The target is an ArnR1-like winged helix-turn-helix domain-containing protein from the TACK group.

Target sequence: MVLVWNVAYMRSSFEIIAEILTTAKNGAKKTRIMYRCGLSYKFVQKYLDLLLETGLLMTGSSYHTTDKGMGFLRKYQNLELLLNTS

Starting minibinder sequence: MSMLEIVAEVIAENPDEDPWDVLELAIERLEEAGFVTGEELEEMLELAREARRKGDKMAEFALATKHPKDMLFYIAFLYSDVQELMRREAQ

Predicted structure:
């Protein structure tokens, strides 16, 4: 239990954003995003609002990662790889 | 001391400071530890100050969490942008 609260295993906001953008690549409803990312309704709404405001997601019948969102996701993944190989 | 440990220490030492000010302190500390050069430090601070001035919503959200991984990844984003700018100028 204590190990779960160590810094190494608390998900950062960028990790959560990357999970949402990945889940919504081909479209996802809010409940699928909640399920896949392990997020409560309040937490997921906070992230969805940010991602819509910044243009990383768009909404219609479902949430869909935009081209800008894909660019952010690629940049995040490249940086994560570099940081973890050091 | 790892980069993450340095960033976490700066956050812990400055619990009441504006997250943007803590970000600058963390970048300065990373330069002192040899992870970035003085030239890279100056360029990264310029980018951070521009993001602060324009109210970059992603940065504000990430820095407000005070999670060391968020701050380190944002620093890495700044570093990546500096490297891209230097590559373009060197061609």
């Amino acid at each position: 239990m204590v190990l779960v609260w160590n810094v190494a295993y608390m998900r950062s906001s960028f990790e959560i954003i990357a999970e949402i953008l990945t889940t919504a690549k081909n479209g996802a409803k809010k409940t699928r995003i909640m399920y896949r990312c392990g997020l409560s309704y309040k937490f997921v709404q906070k992230y969805l609002d940010l991602l819509l405001e910044t243009g990383l997601l768009m909404t219609g019948s479902s949430y869909h990662t935009t081209d800008k969102g894909m660019g952010f996701l690629r940049k995040y993944q490249n940086l994560e790889l570099l940081l973890n190989t050091s | 001391m790892s980069m993450l440990e340095i960033v976490a220490e700066v956050i812990a030492e400055n619990p009441d400071e504006d997250p943007w000010d803590v970000l600058e302190l963390a970048i300065e500390r990373l330069e002192e530890a040899g992870f970035v050069t003085g030239e890279e430090l100056e360029e990264m601070l310029e980018l951070a100050r521009e993001a602060r001035r324009k109210g970059d919503k992603m940065a504000e959200f990430a820095l407000a969490t005070k999670h060391p991984k968020d701050m380190l990844f944002y620093i890495a984003f700044l570093y990546s942008d500096v490297q891209e700018l230097m590559r373009r100028e060197a061609q």

All structures and binding outcomes here are computational predictions, not laboratory measurements.

## Candidate 1: M58→G

The binder's M58 rests against the target's F14, I17, L50, T54 and L56. What happens when its side chain is removed?

The result is a predicted loss. G58 only grazes the target's L50 and T54, probably leaving a largely hydrophobic patch uncovered. Glycine may also loosen the binder's fourth helix, where it sits.

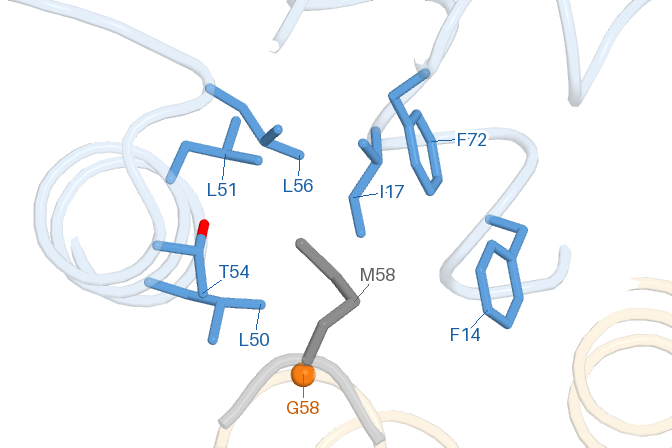
M58→G near target F14, I17, L50, T54 and L56, with the old side chain gray, the new residue orange and target residues blue. Each close-up shows one of several predicted models, with close polar atoms joined by dashes; the description keeps to bonds found in a majority of the models.

## Candidate 2: F61→Y/L72→M/F73→Y

Binder F61 touches target S13, K46, Y47 and L50. On the binder's fifth helix, L72 meets target L83, while F73 meets target F14, Y76, E80 and L83. How do three conservative substitutions fare?

They bring a large predicted loss. All three keep their partners, and Y61 adds a hydrogen bond to target Y47, though binder D70 stops packing against target F14. Burying tyrosine hydroxyls may be costly, but the contacts offer no clear explanation.

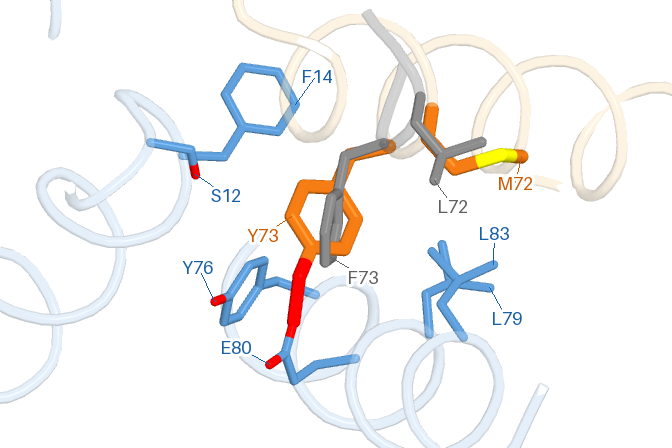
L72→M/F73→Y beside target F14, Y76, E80 and L83.

## Candidate 3: M58→Y/F73→T

Binder M58 and F73 both touch target F14, along with their separate patches around target L50 and L83. What if the first becomes aromatic and the second small and polar?

A large loss is predicted. Y58 hydrogen-bonds to target T54 but leaves target F14, I17 and L50, while T73 no longer reaches target E80 or L83. The new bond probably cannot repay so much hydrophobic contact.

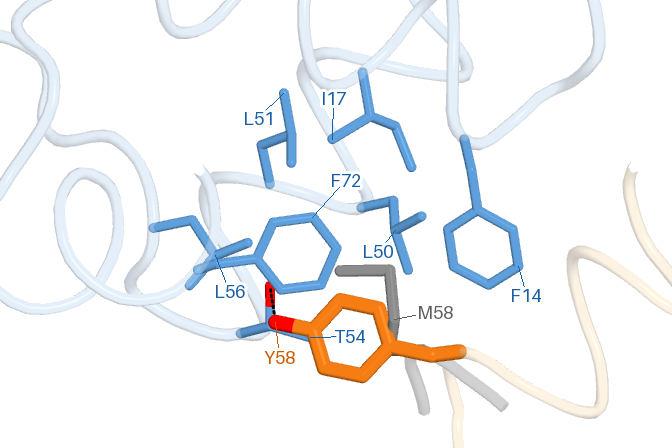
M58→Y among target F14, I17, L50, T54 and L56.

## Candidate 4: M3→V/D70→K

M3, on the binder's first helix, brushes target L83. D70, early in its fifth, hydrogen-bonds to target S12 and S13 and to the backbone of S13 and F14. What follows from shortening one and reversing the other's charge?

The predicted loss is large, and the binder cannot be placed reliably. Lysine is the likelier cause, since it cannot accept hydrogen bonds as aspartate does, but this pair does not separate the two effects.

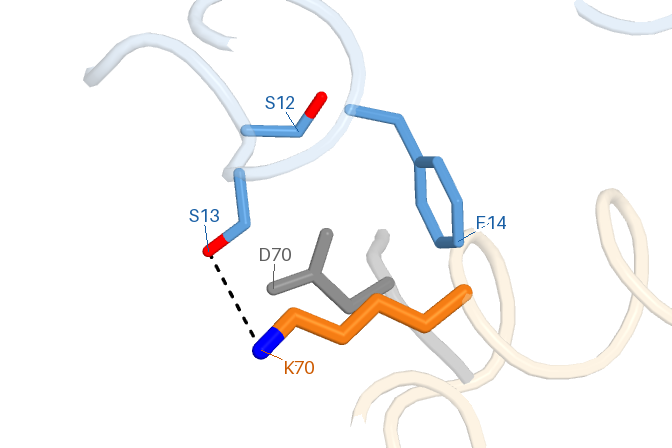
D70→K beside target S12, S13 and F14.

## Candidate 5: K69→M

Binder K69, also early in the fifth helix, lies at the fringe of target A8, S12 and E15. Does removing its charge matter?

Predicted binding is essentially unchanged, so the starting design stays. M69 settles against target S12, and binder F73 picks up target L79. The lysine's glancing contacts apparently contribute little that methionine cannot replace.

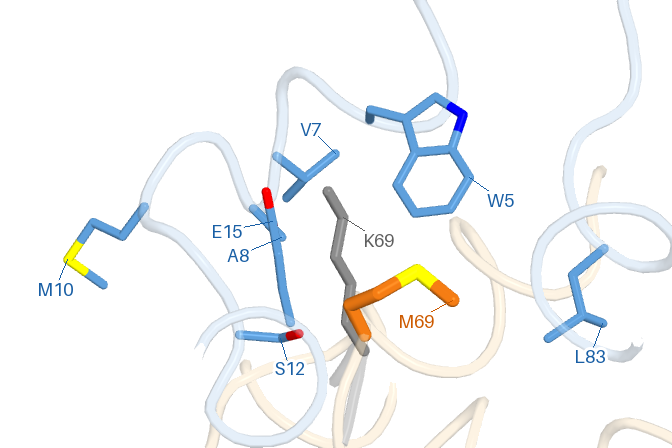
K69→M near target A8, S12 and E15.

## Candidate 6: H67→F/D70→E/A76→G

The binder's loop residue H67 touches target S12 and hydrogen-bonds to the backbone of target M10. Binder D70 bonds to target S12 through F14, and binder A76 touches target L79. What does changing all three do?

It produces a large predicted loss, with no dependable binding arrangement. Any substitution could contribute: phenylalanine lacks histidine's polar nitrogens, glutamate carries its charge farther out, and glycine tends to weaken helices.

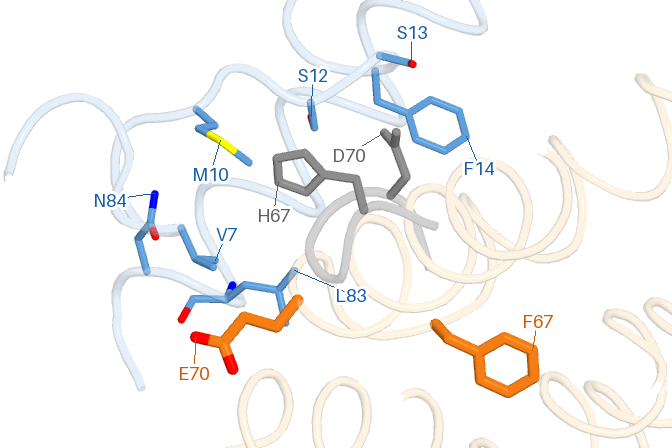
H67→F/D70→E, laid onto the earlier design's pose, near target M10, S12, S13 and F14.

## Candidate 7: D70→A

Here binder D70, with its hydrogen bonds to target S12, S13 and F14, changes alone. How does a small, helix-friendly alanine compare?

This single substitution causes a large predicted loss and leaves the binder's placement uncertain. Target S13 and F14 begin a helix, where backbone NH groups lack their usual partners. Aspartate probably caps that helix end, which a methyl group cannot do.

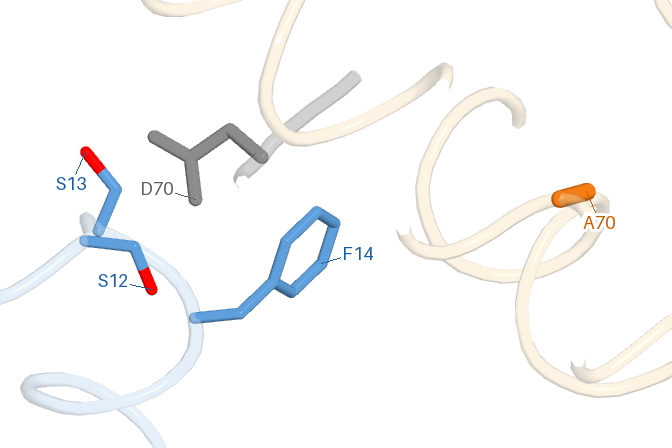
D70→A, laid onto the earlier design's pose, beside target S12, S13 and F14.

## Candidate 8: D70→L

Binder D70 also presses against target S12, S13 and F14. What about leucine, which has a similar branched shape without the charge?

Again the prediction is a large loss, with no trustworthy pose. Together with the alanine result, this suggests that the site needs hydrogen-bond acceptors, and that filling the space is not enough.

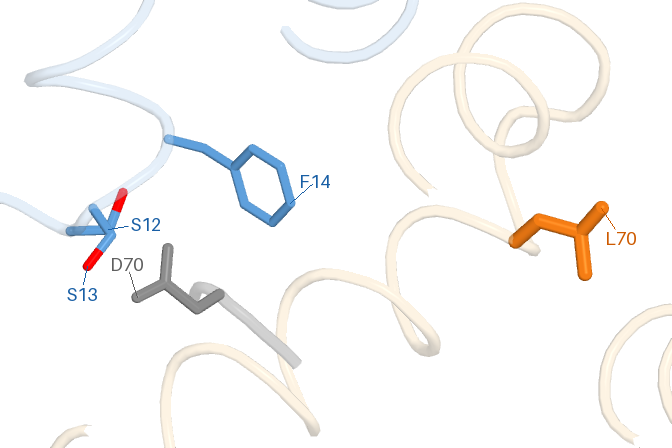
D70→L, laid onto the earlier design's pose, facing target S12, S13 and F14.

## Candidate 9: M58→E/F61→L/H67→N

Binder M58 covers the patch around target I17, binder F61 reaches target K46 and Y47, and binder H67 bonds to target M10. How do an acid and two smaller residues fare there?

Together they give a large predicted loss. E58 and N67 only skim the target, and L61 retains just target S13 and L50. A charge facing hydrophobic surface, thinner packing and a missing hydrogen bond may all contribute.

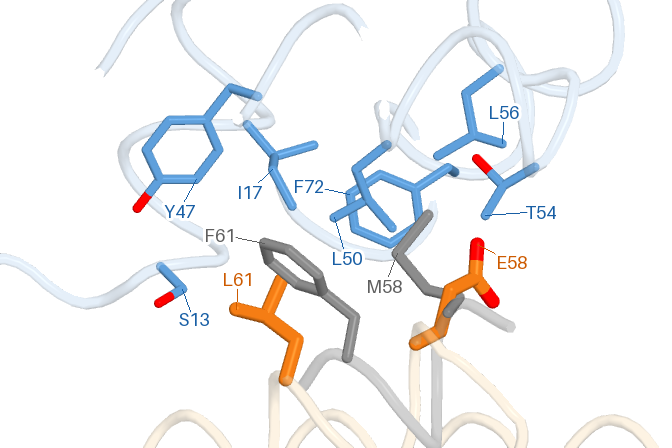
M58→E/F61→L near target S13, I17, Y47 and L50.

## Candidate 10: F61→I/A62→M/F73→I

Binder F61 spans target S13, K46, Y47 and L50, while binder A62 and F73 share target F14. What if both rings become isoleucine and the alanine grows?

The outcome is a large predicted loss. M62 reaches target S13, F14 and I17, but binder M58 loses target F14, perhaps through crowding. I61 keeps only target L50, and I73 gives up target E80 and L83, suggesting that it is too short.

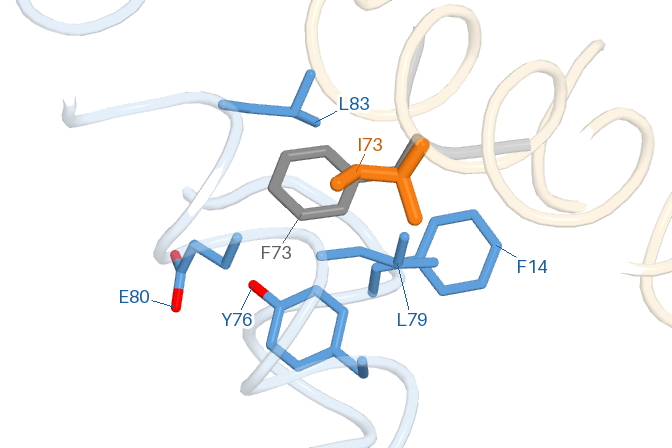
F73→I beside target F14, Y76, E80 and L83.

## Candidate 11: F61→Q/K69→F

Binder F61 leans on the surface around target Y47, whereas binder K69 hardly meets target S12 and E15. What comes of moving an aromatic ring from one position to the other?

On balance, a loss is predicted. Q61 hydrogen-bonds to target S13 but leaves target K46 and Y47, while F69 touches target S12, Y76 and L83. The new contacts seem not to make up for the old ones.

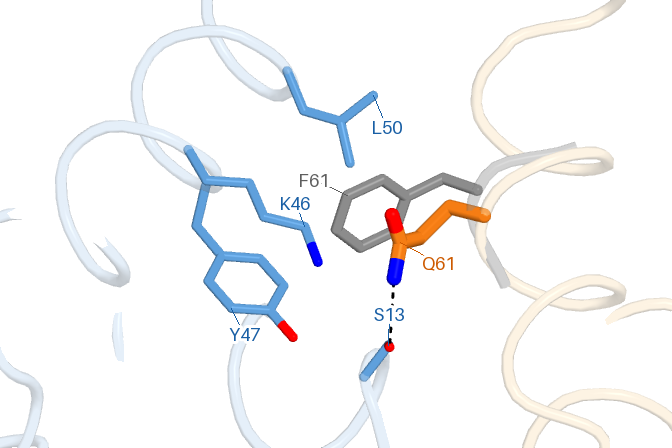
F61→Q beside target S13, K46, Y47 and L50.

## Candidate 12: K57→R/F61→I/F73→M

K57, on the binder's fourth helix, touches target E53. Binder F61 lies against target Y47 and its neighbors, and binder F73 against target F14, Y76, E80 and L83. How does this combination compare?

It yields a predicted gain and becomes the best design so far. R57 forms a salt bridge with target E53, and M73 adds target L79 to the ring's former partners. Binder A76 gains target L83, and binder S80 hydrogen-bonds to target K75. These additions plausibly outweigh the retreat of I61 to target L50 alone.

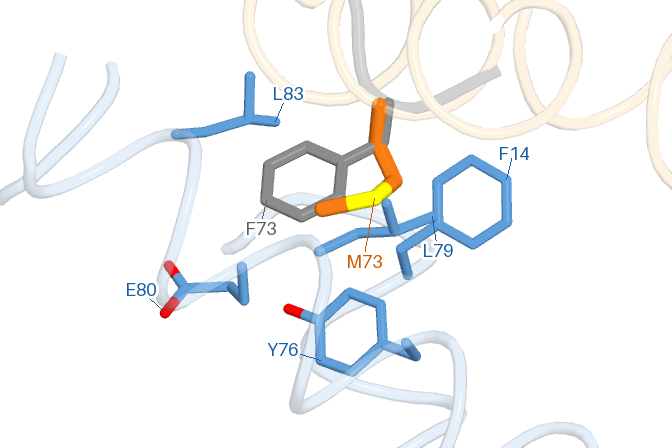
F73→M among target F14, Y76, L79, E80 and L83.

## Candidate 13: M73→F

In the best design so far, M73 touches target F14, Y76, L79, E80 and L83. What happens when phenylalanine returns, with binder R57 and I61 retained?

The reversal brings a large predicted loss. F73 misses target L79, and binder M58 trades target I17 and L50 for target F72. Flexible methionine probably fits this surface in a way that lets the neighboring helix sit well too.

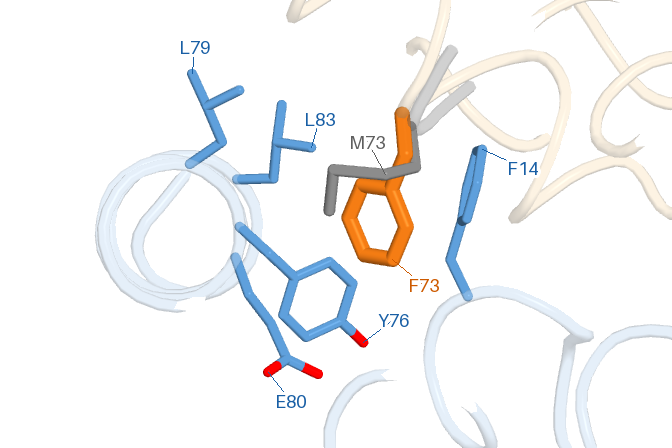
M73→F among target F14, Y76, L79, E80 and L83.

## Candidate 14: M3→K/R57→N/A76→Q

Binder M3 grazes target L83 and S86, binder R57 pairs with target E53, and binder A76 touches target L79 and L83. How do these polar replacements fare?

A large predicted loss follows. K3 finds no stable partner, N57 exchanges the salt bridge for a backbone hydrogen bond with target T54, and Q76 loses target L79. The missing charge pair and a polar group beside leucines are both plausible causes.

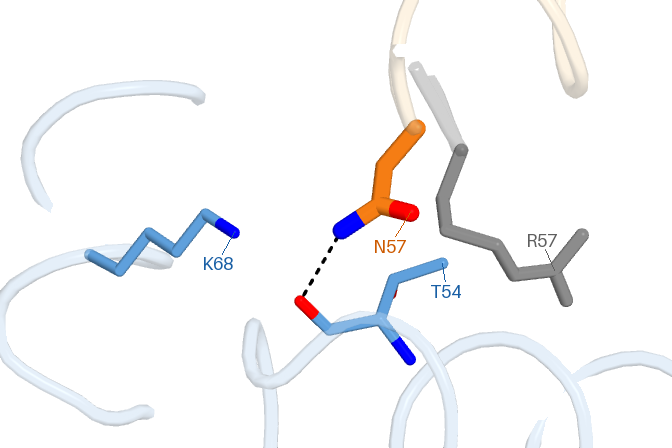
R57→N near target T54 and K68, with the old binder laid onto the new pose.

## Candidate 15: Y74→V

Y74, on the binder's fifth helix, makes only glancing contact with target F14. What does a much smaller side chain do here?

Valine delivers a predicted gain and joins the best design so far. V74 nestles against target F14, and binder M58 gains target L56. A compact hydrophobic group probably fits beside the target's ring more easily than tyrosine does.

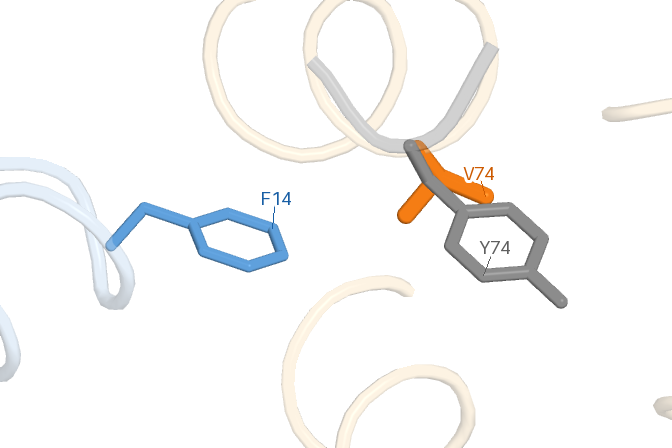
Y74→V beside target F14.

## Candidate 16: A76→M

Binder A76 faces target L79 and L83 from the fifth helix. How does a longer hydrophobic residue suit those leucines?

The prediction is a loss. M76 touches the same leucines, while binder M73 loses target L83. The extra bulk seems to compete with a neighbor without reaching new partners.

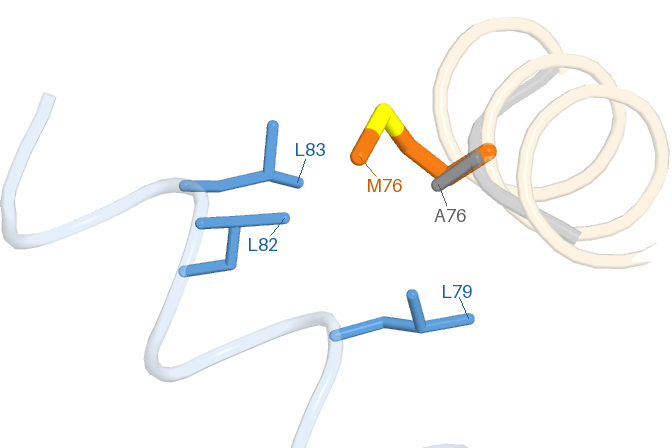
A76→M near target L79, L82 and L83.

## Candidate 17: R57→K

Binder R57 lies against target E53 and forms a salt bridge with it. Does it matter which positive residue sits here?

There is no appreciable predicted change, and arginine stays. K57 still touches target E53 but lacks the salt bridge, suggesting that this bridge adds little.

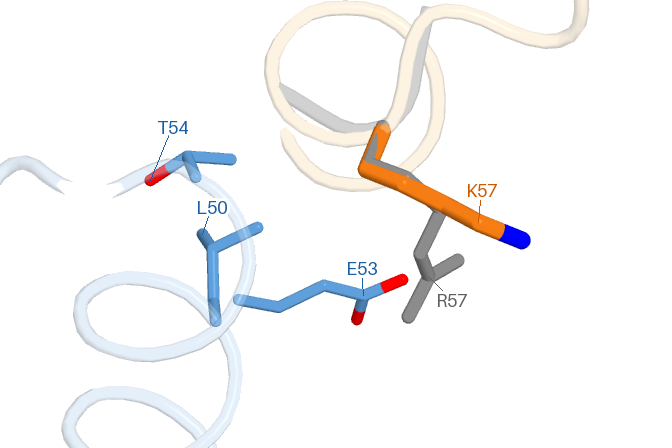
R57→K near target L50, E53 and T54.

## Candidate 18: E60→N/I61→F

On the binder's fourth helix, E60 has no lasting contact with the target, and I61 touches only target L50. What follows from removing the charge and restoring the ring?

The pair earns a predicted gain, and both substitutions are carried forward. F61 covers target S13, Y47 and L50, and binder R57 adds target L50 and T54. Broader aromatic packing is the likely reason, though N60, still without a steady partner, could help indirectly.

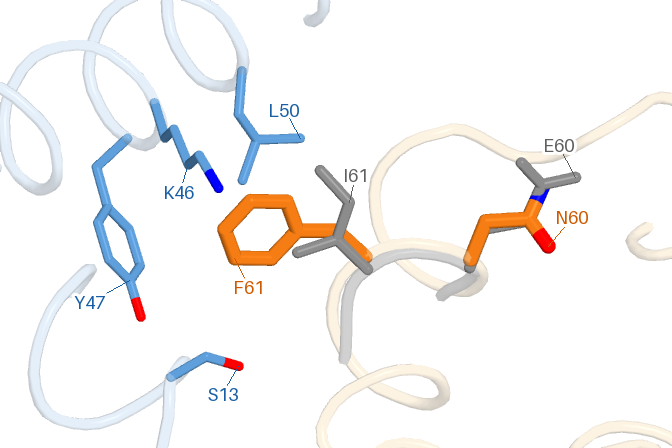
E60→N/I61→F near target S13, K46, Y47 and L50.

## Candidate 19: D70→L/M73→I

Binder D70 hydrogen-bonds to target S13 and F14, while binder M73 stretches from target F14 to L83. How does the best design so far respond to branched hydrophobic residues at both positions?

It suffers a large predicted loss, and its position on the target becomes uncertain. Removing the aspartate's hydrogen bonds could suffice, as D70→L alone suggests, though isoleucine may add to the cost.

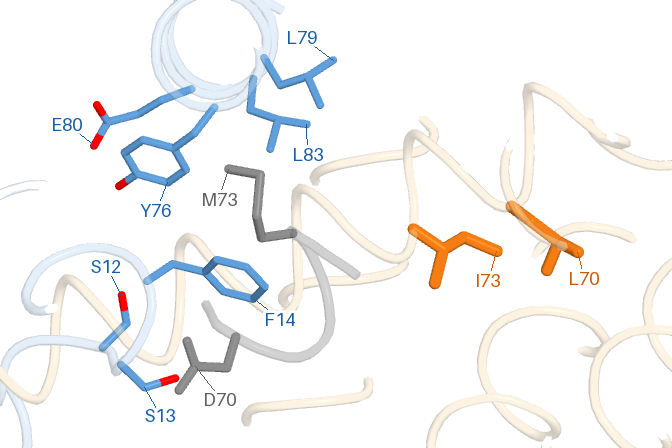
D70→L/M73→I, laid onto the earlier design's pose, near target S13, F14, Y76 and L83.

## What the predictions favor

Candidate 18 is the best overall. It carries K57→R/E60→N/F73→M/Y74→V, with a large predicted gain over the start and a confidently modelled interface.

Final sequence: MSMLEIVAEVIAENPDEDPWDVLELAIERLEEAGFVTGEELEEMLELAREARRKGDRMANFALATKHPKDMLMVIAFLYSDVQELMRREAQ

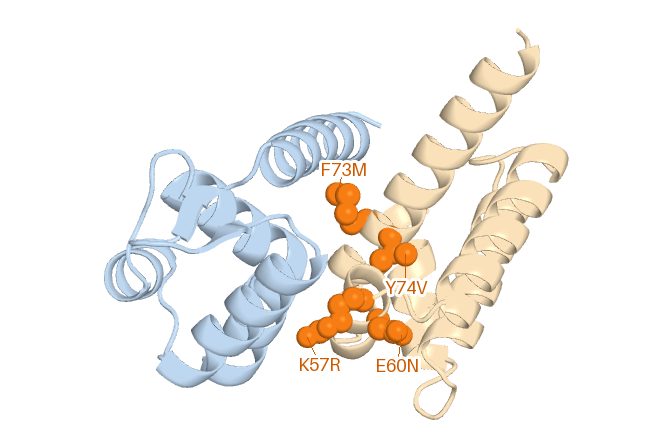
The final complex, with the target pale blue, the binder pale orange and side chains that differ from the start as orange spheres.

The predictions favor a polar anchor beside a closely fitted hydrophobic patch. Binder D70 supplies the anchor at the target helix beginning with S13 and F14, and every candidate replacing it shows a large predicted loss. Nearby, binder H67 bonds to the backbone of target M10.

Around target F14, the favored binder residues are flexible methionines at 58 and 73 and a compact valine at 74, alongside A62 and the untested F77. Phenylalanine at binder position 61 appears to suit target Y47 and L50, and a small alanine at 76 suits target L79 and L83. Binder positions 57 and 69 seem more tolerant, accepting lysine and methionine respectively.

The predictions discourage removing the anchor, stripping hydrophobic contact from position 58, placing rings or short branched residues at 73, and adding bulk at 76.